# Minibinder variants against a Weissella EIIA protein

The target is phosphoenolpyruvate-dependent sugar phosphotransferase system, EIIA 2, from Weissella.

Target sequence: MVKLEFLSVSKIPDTQTLSQLIAERFQLNVIQVQQNILNRENLGSTMIAPDISMPHVEMPNIIKQGLFLITNKQSFMLVLVIDSNQPDEQLIAILKGLLVEQSLEKLRKASSQQDFEKLIGEVKNYAIG

Starting binder sequence: DDFDLDVNVNKTEDQAIVIVIRRDKKTGSFDLIIFEIYREELETDVEVEYKKGGKEITKKEIIKVTKKEFENYDKLKEKLEKKFRKIFSN

In silico complex, binder last:
């Protein structure tokens, strides 16, 4: 089951705060989440557009996999939480359909959990690689 | 090959967002690499991390394409598929 979380903020969180939010929502160890995000950032940029970043949390044997969209309306963090051993195939299909220009425009307009869920529902219907 | 390779390319006039998925055929382990190529530069450094034979491998690869390849979706996808197949086979 792909977990979808949305949060509207006044300021995009720093890595420590981001890690706490992810760990709480996805039932993960906050120290491991923070290390995972920092390790990925050290390997290279996670930006997929000038206004959209995609922090990665890739851990083995996690219970909840999904996407967490955090935005202040000008910047967007699309957090990927995925099991590195048993990735959810639906989540992979969603990524392929979400990381296209048309979907990203709708992602920028999402203002609620319901908006985000609707977008992902549409993407699942168009998830053709 | 001991792996399945899937390269997904989302291309606009100015940018390509690339999703590379490697799946080990024996263990089912999964590796995901996401990066972008800009029309103005046509070259990017990509950190490639994957598991092979139980060992974690990290490589820095330079991905460079021609303008013709960038402007043609099929050529870009084919170039990237060939590049990553070679990377993961070594």
């Amino acid at each position: 089951m792909v977990k979808l979380e949305f949060l509207s903020v006044s300021k995009i969180p720093d890595t420590q705060t981001l890690s706490q939010l992810i760990a709480e929502r996805f039932q993960l160890n906050v120290i491991q989440v923070q290390q995972n995000i920092l390790n990925r950032e050290n390997l290279g940029s996670t930006m997929i557009a000038p206004d959209i970043s995609m922090p990665h949390v890739e851990m083995p044997n996690i219970i909840k996999q999904g996407l967490f969209l955090i935005t202040n309306k000008q910047s967007f963090m699309l957090v990927l939480v995925i099991d590195s051993n048993q990735p959810d195939e639906q989540l992979i299909a969603i990524l392929k359909g979400l990381l296209v220009e048309q979907s990203l425009e709708k992602l920028r307009k999402a203002s609620s959990q319901q908006d985000f869920e609707k977008l992902i529902g549409e993407v699942k219907n168009y998830a053709i690689g | 090959d001991d792996f399945d390779l899937d390269v997904n390319v989302n291309k606009t006039e100015d940018q390509a967002i690339v999703i590379v998925i490697r799946r080990d055929k024996k263990t089912g382990s999964f590796d995901l690499i996401i990066f972008e190529i800009y029309r103005e530069e046509l070259e990017t450094d990509v950190e490639v991390e994957y598991k092979k034979g139980g060992k974690e491998i990290t490589k820095k690869e330079i991905i460079k394409v021609t303008k013709k390849e960038f402007e043609n979706y099929d050529k870009l996808k084919e170039k990237l598929e060939k590049k990553f197949r070679k990377i993961f086979s070594n």

All structures and binding effects described here come from computation rather than measurement.

## 1. p.Asn10Trp

What does p.Asn10Trp do in the binder's first strand?

It lowers predicted affinity relative to the starting sequence. Asn10 hydrogen-bonds to the backbone of target Leu99 and touches Leu99 and Val100. With tryptophan, the complex cannot be modelled reliably, perhaps because this spot suits a small polar group.

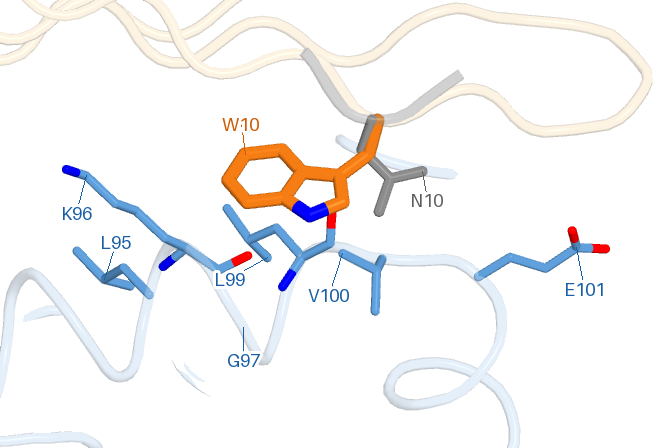
Mutation p.Asn10Trp overlaid on the earlier pose, with the old side chain gray, the new one orange and target residues, including Leu99 and Val100, blue. Throughout, dashed lines are the polar contacts of just the one model drawn; the discussion ignores those that don't recur across predictions.

## 2. p.Gln15Trp

How does p.Gln15Trp fare in the second strand?

This variant ranks lower than the start. Gln15 hydrogen-bonds to the backbone of target Ile48. A bulky indole may disrupt that bond, though the variant's placement is uncertain.

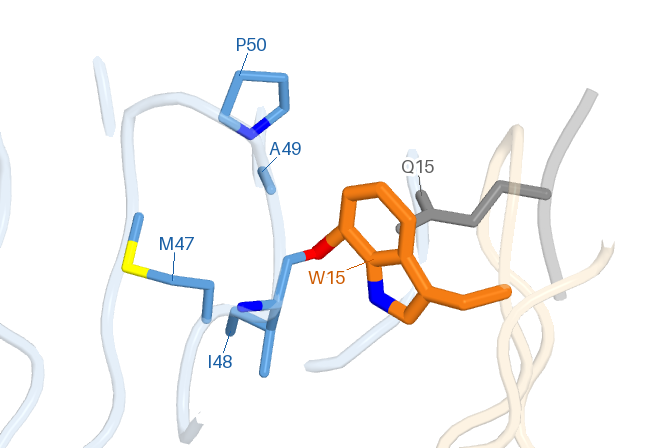
Mutation p.Gln15Trp beside target Met47, Ile48, Ala49 and Pro50.

## 3. p.Ile34Tyr

What follows from p.Ile34Tyr in the third strand?

Predicted affinity is lower, so the start remains the parent sequence. Ile34 makes a hydrophobic contact with target Met54. Tyrosine may be too large here, but no dependable pose is available to confirm it.

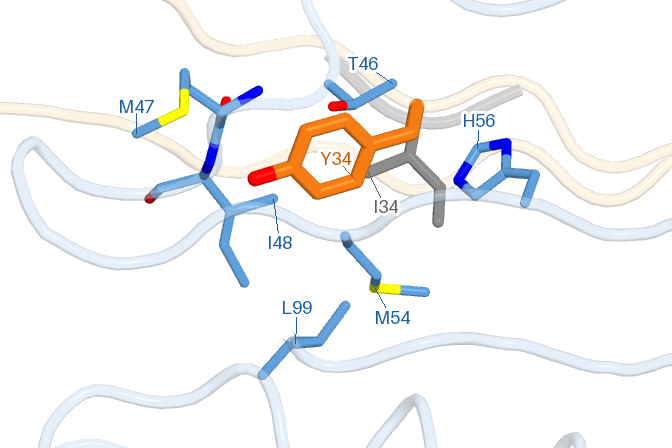
Mutation p.Ile34Tyr overlaid on the earlier pose, near target Ile48, Met54 and His56.

## 4. p.Arg22Tyr

Where does p.Arg22Tyr, in the second strand, rank?

It ranks far higher and becomes the parent sequence. Neither side chain touches the target consistently, so the effect appears indirect. The binder shifts: its Asp4 gains a salt bridge to target Lys96, Asp6 replaces Asn8 against that lysine, and binder Asn10 moves its hydrogen bond from the backbone of target Leu99 to that of Ile48.

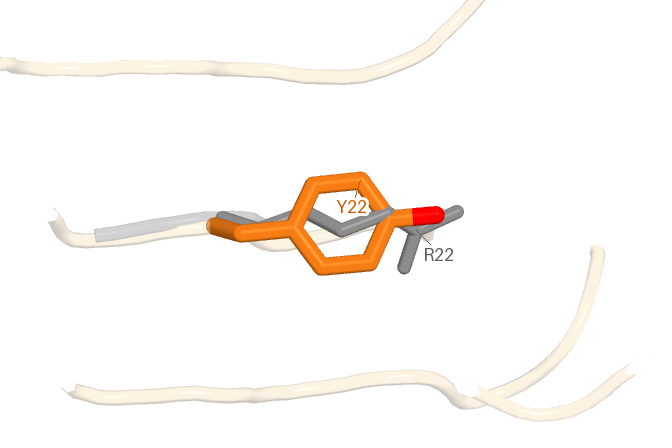
Mutation p.Arg22Tyr with the old binder overlaid on the new pose and no target residue close enough to draw.

## 5. p.Asp6Glu

Does lengthening a first-strand acid through p.Asp6Glu matter?

Yes, predicted affinity is lower. Glutamate keeps the salt bridge to target Lys96 but loses aspartate's packing against it. The pose shifts and binder Asp4 loses its own bridge, suggesting that reach matters as well as charge.

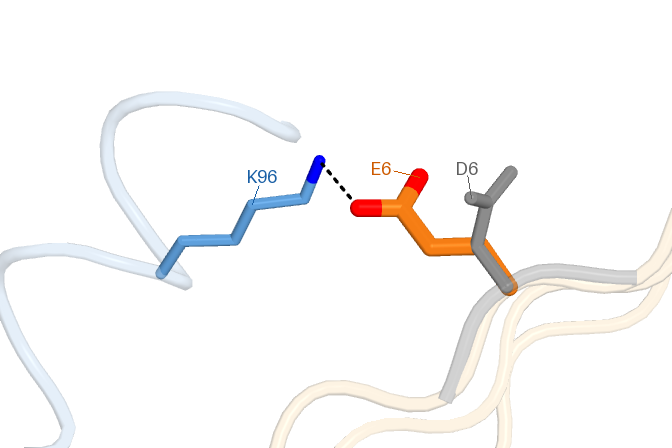
Mutation p.Asp6Glu near target Lys96, with the old binder overlaid on the new pose.

## 6. p.Leu32Phe

What happens when p.Leu32Phe adds a ring to the third strand?

The variant ranks far lower. Leu32 rests against target Met54, His56 and Leu99. Phenylalanine trades His56 for target Leu80 and Leu95 and adds a backbone hydrogen bond to Arg40. However, binder Ile21 and Ile34 lose contacts, so the ring may unsettle nearby packing.

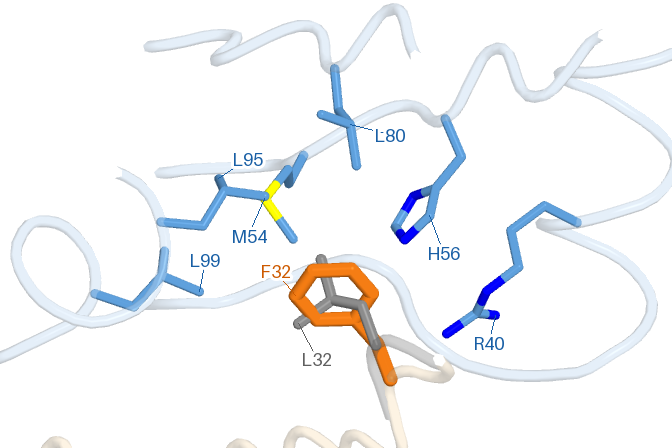
Mutation p.Leu32Phe among target Arg40, Met54, His56, Leu80, Leu95 and Leu99.

## 7. p.Ile17Leu

How does the isomer swap p.Ile17Leu affect the second strand?

Predicted affinity is much lower. Ile17 touches target Ile48 and Ala49, whereas leucine keeps only Ile48. Hydrogen bonds from binder Asn10 to target Ile48 and binder Glu36 to target Ser45 also disappear, suggesting that this target loop is sensitive to side-chain shape.

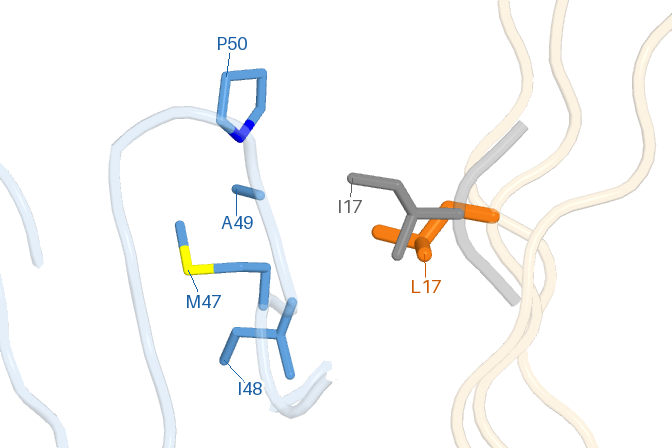
Mutation p.Ile17Leu beside target Ile48 and Ala49.

## 8. p.Asp4His

What is the effect of p.Asp4His in the first strand?

It ranks lower than the parent sequence. Asp4 forms a salt bridge with target Lys96, while histidine finds no lasting partner. Losing the negative charge is the likely cost.

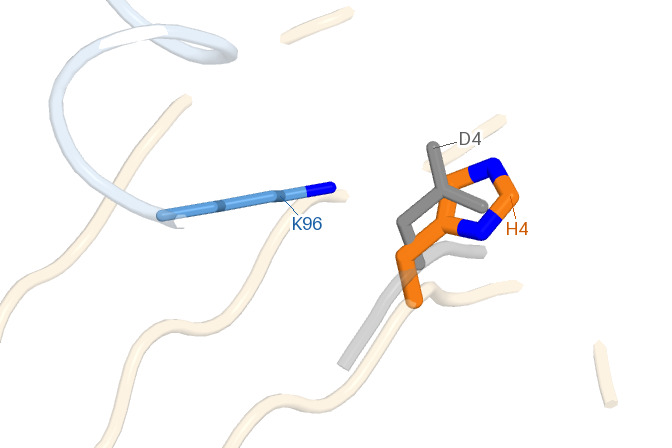
Mutation p.Asp4His near target Lys96.

## 9. p.Asn8Phe

How does p.Asn8Phe, further along that strand, compare?

Predicted affinity is higher, and the mutation is carried forward. Asn8 only grazes target Lys96, Leu99 and Val100, but phenylalanine settles against them. Covering this largely nonpolar surface, which includes lysine's hydrocarbon stem, seems to outweigh the loss of binder Asp4's salt bridge.

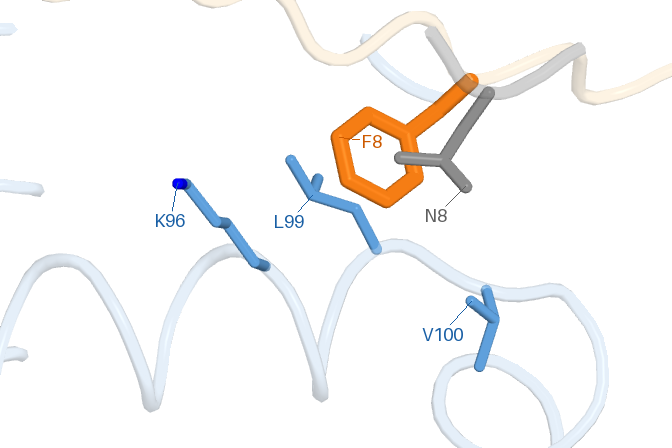
Mutation p.Asn8Phe beside target Lys96, Leu99 and Val100.

## 10. p.Ile17Asn

What comes of the polar substitution p.Ile17Asn in the second strand?

The variant ranks higher and is the new parent sequence. Asparagine retains isoleucine's contacts with target Ile48 and Ala49 and adds a hydrogen bond to the Met47 backbone. It lets go of target Pro50, which binder Thr12 and Gln15 now touch. A short amide plausibly suits the loop's available backbone groups.

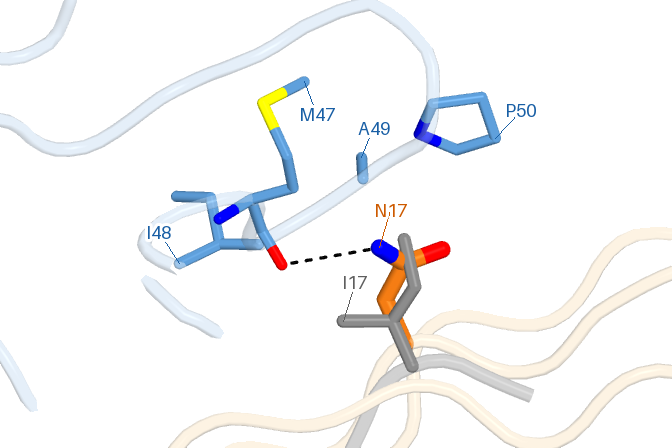
Mutation p.Ile17Asn beside target Met47, Ile48, Ala49 and Pro50.

## 11. p.Ile19Leu

Does moving a methyl branch with p.Ile19Leu, also in the second strand, change the ranking?

Yes, it ranks far lower. Leucine keeps isoleucine's contacts with target Ile48 and Leu99 and adds Met54. The cost may lie elsewhere: binder Phe8 leaves target Val100, and binder Asn10 loses its hydrogen bond to target Ile48.

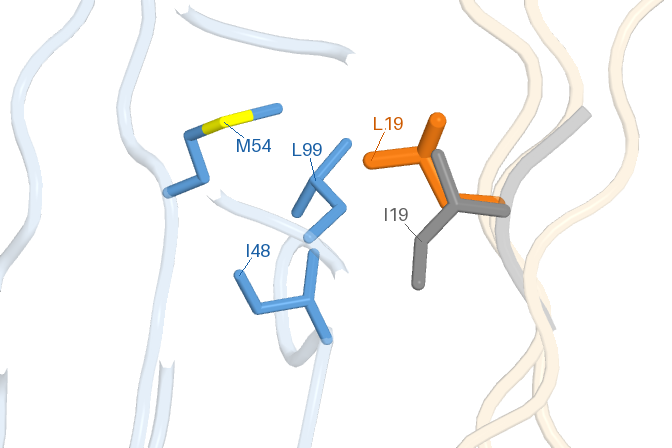
Mutation p.Ile19Leu among target Ile48, Met54 and Leu99.

## 12. p.Gln15Tyr

How does the second-strand mutation p.Gln15Tyr perform?

Its predicted affinity is lower. Gln15 now lies against target Pro50, as does tyrosine, but binder Thr12 loses its contact with that proline. As with tryptophan, a ring may be too bulky here.

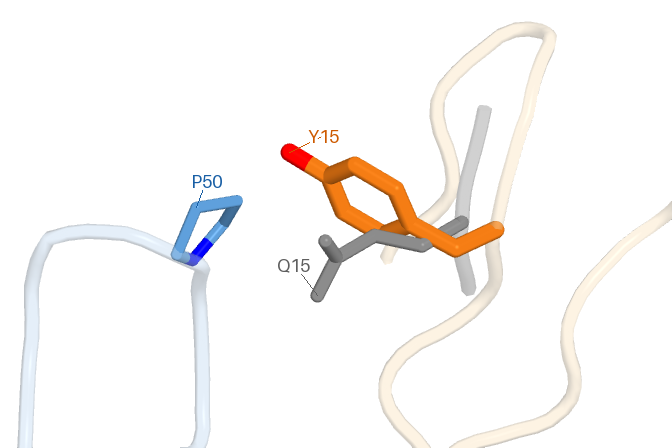
Mutation p.Gln15Tyr beside target Pro50.

## 13. p.Leu32Tyr

What does p.Leu32Tyr bring to the third strand?

It brings much lower predicted affinity. Tyrosine preserves leucine's contacts with target Met54 and His56, reaches Leu80 and hydrogen-bonds to His56, while binder Thr12 leaves target Pro50. These contacts do not explain so large a drop, although the phenylalanine result also suggests that rings fit poorly.

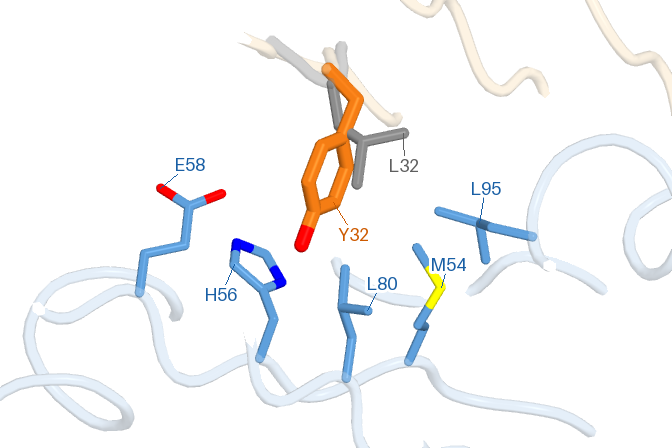
Mutation p.Leu32Tyr near target Met54, His56 and Leu80.

## 14. p.Arg23Val

What happens when p.Arg23Val removes a second-strand charge?

The ranking is about the same, and the parent sequence stays. Arg23 forms a salt bridge with target Glu89 and touches Ile92, whereas valine merely brushes Ile92 and Lys96. A new contact between binder Ile21 and target Leu95 may compensate.

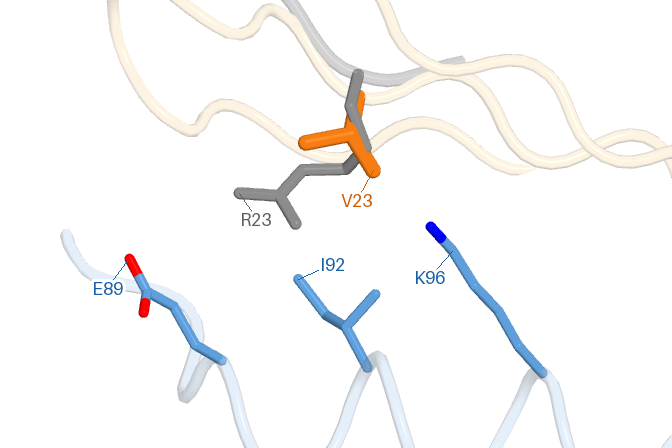
Mutation p.Arg23Val near target Glu89, Ile92 and Lys96.

## 15. p.Lys75Glu

How does the charge reversal p.Lys75Glu in the binder's second helix fare?

Predicted affinity is essentially unchanged, and the mutation is not kept. Neither residue has a persistent target contact, which probably explains the tolerance.

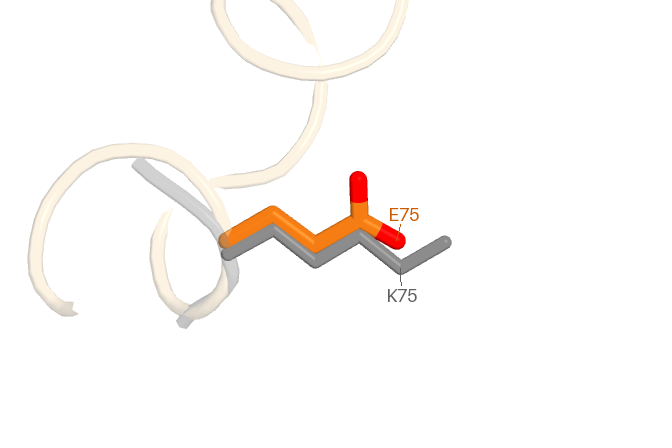
Mutation p.Lys75Glu, with no target residue close enough to draw.

## 16. p.Ile34Lys

Where does the third-strand variant p.Ile34Lys place?

It ranks far lower. In this parent sequence, Ile34 sits against target Ser45 and Thr46. Lysine meets target Ile48 instead, and binder Asn17 loses its hydrogen bond to target Met47. Together with the tyrosine result, this suggests a preference for a compact nonpolar side chain.

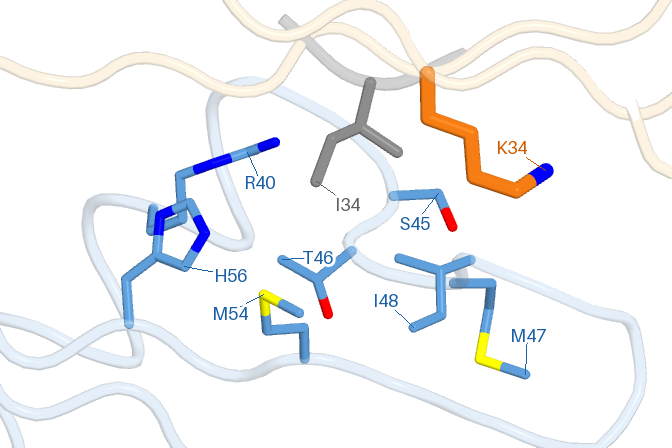
Mutation p.Ile34Lys near target Ser45, Thr46, Met47 and Ile48.

## 17. p.Asn17Lys

What results from p.Asn17Lys in the second strand?

Predicted affinity is far lower. Asn17 bonds to the backbone of target Met47 and nestles against Ile48 and Ala49, while the lysine variant has no trustworthy pose. A long, charged chain probably cannot reproduce that fit.

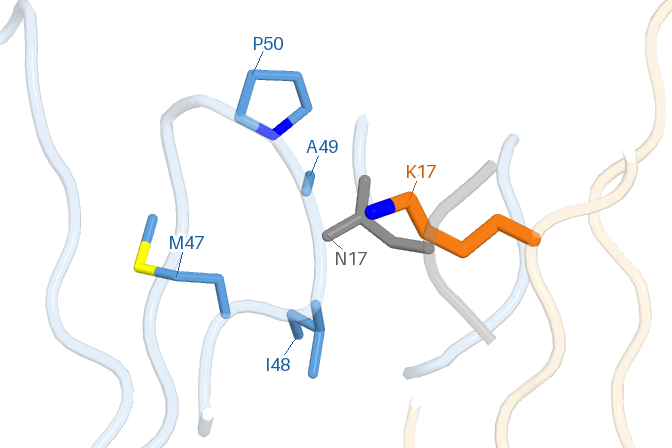
Mutation p.Asn17Lys beside target Met47, Ile48, Ala49 and Pro50.

## What the predictions favor

The best design combines p.Arg22Tyr, p.Asn8Phe and p.Ile17Asn. It ranks far higher than the start, and its interface is predicted with confidence.

Final binder sequence: DDFDLDVFVNKTEDQANVIVIYRDKKTGSFDLIIFEIYREELETDVEVEYKKGGKEITKKEIIKVTKKEFENYDKLKEKLEKKFRKIFSN

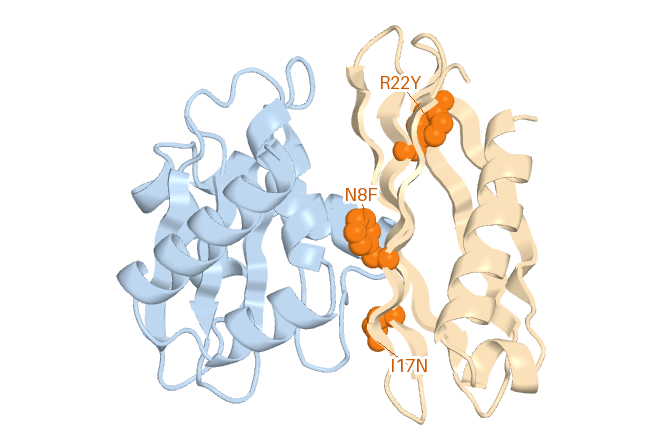
The final complex, with the target pale blue, the binder pale orange and side chains that differ from the start as orange spheres.

The predictions favor a binder whose strands present nonpolar side chains to the target's hydrophobic surface. Binder Phe8 covers target Lys96, Leu99 and Val100, and binder Phe30 meets target Leu80, Ile82, Pro87, Ile92 and Leu95. Branched aliphatic residues are preferred at binder Ile19, Leu32 and Ile34.

Along the target loop from Ser45 to Pro50, hydrogen-bonding partners are favored: binder Asn10 and Asn17 engage the backbone, and binder Glu36 engages Ser45. A short acid, binder Asp6, suits target Lys96. Tyrosine is favored over arginine at binder position 22, apparently through an indirect effect.

The predictions argue against aromatic rings at binder positions 10, 15, 32 and 34, lysine at 17 or 34, and histidine at 4. Even conservative swaps, to leucine at 17 or 19 or glutamate at 6, lower predicted affinity, so each side chain is best judged together with the neighboring contacts it preserves.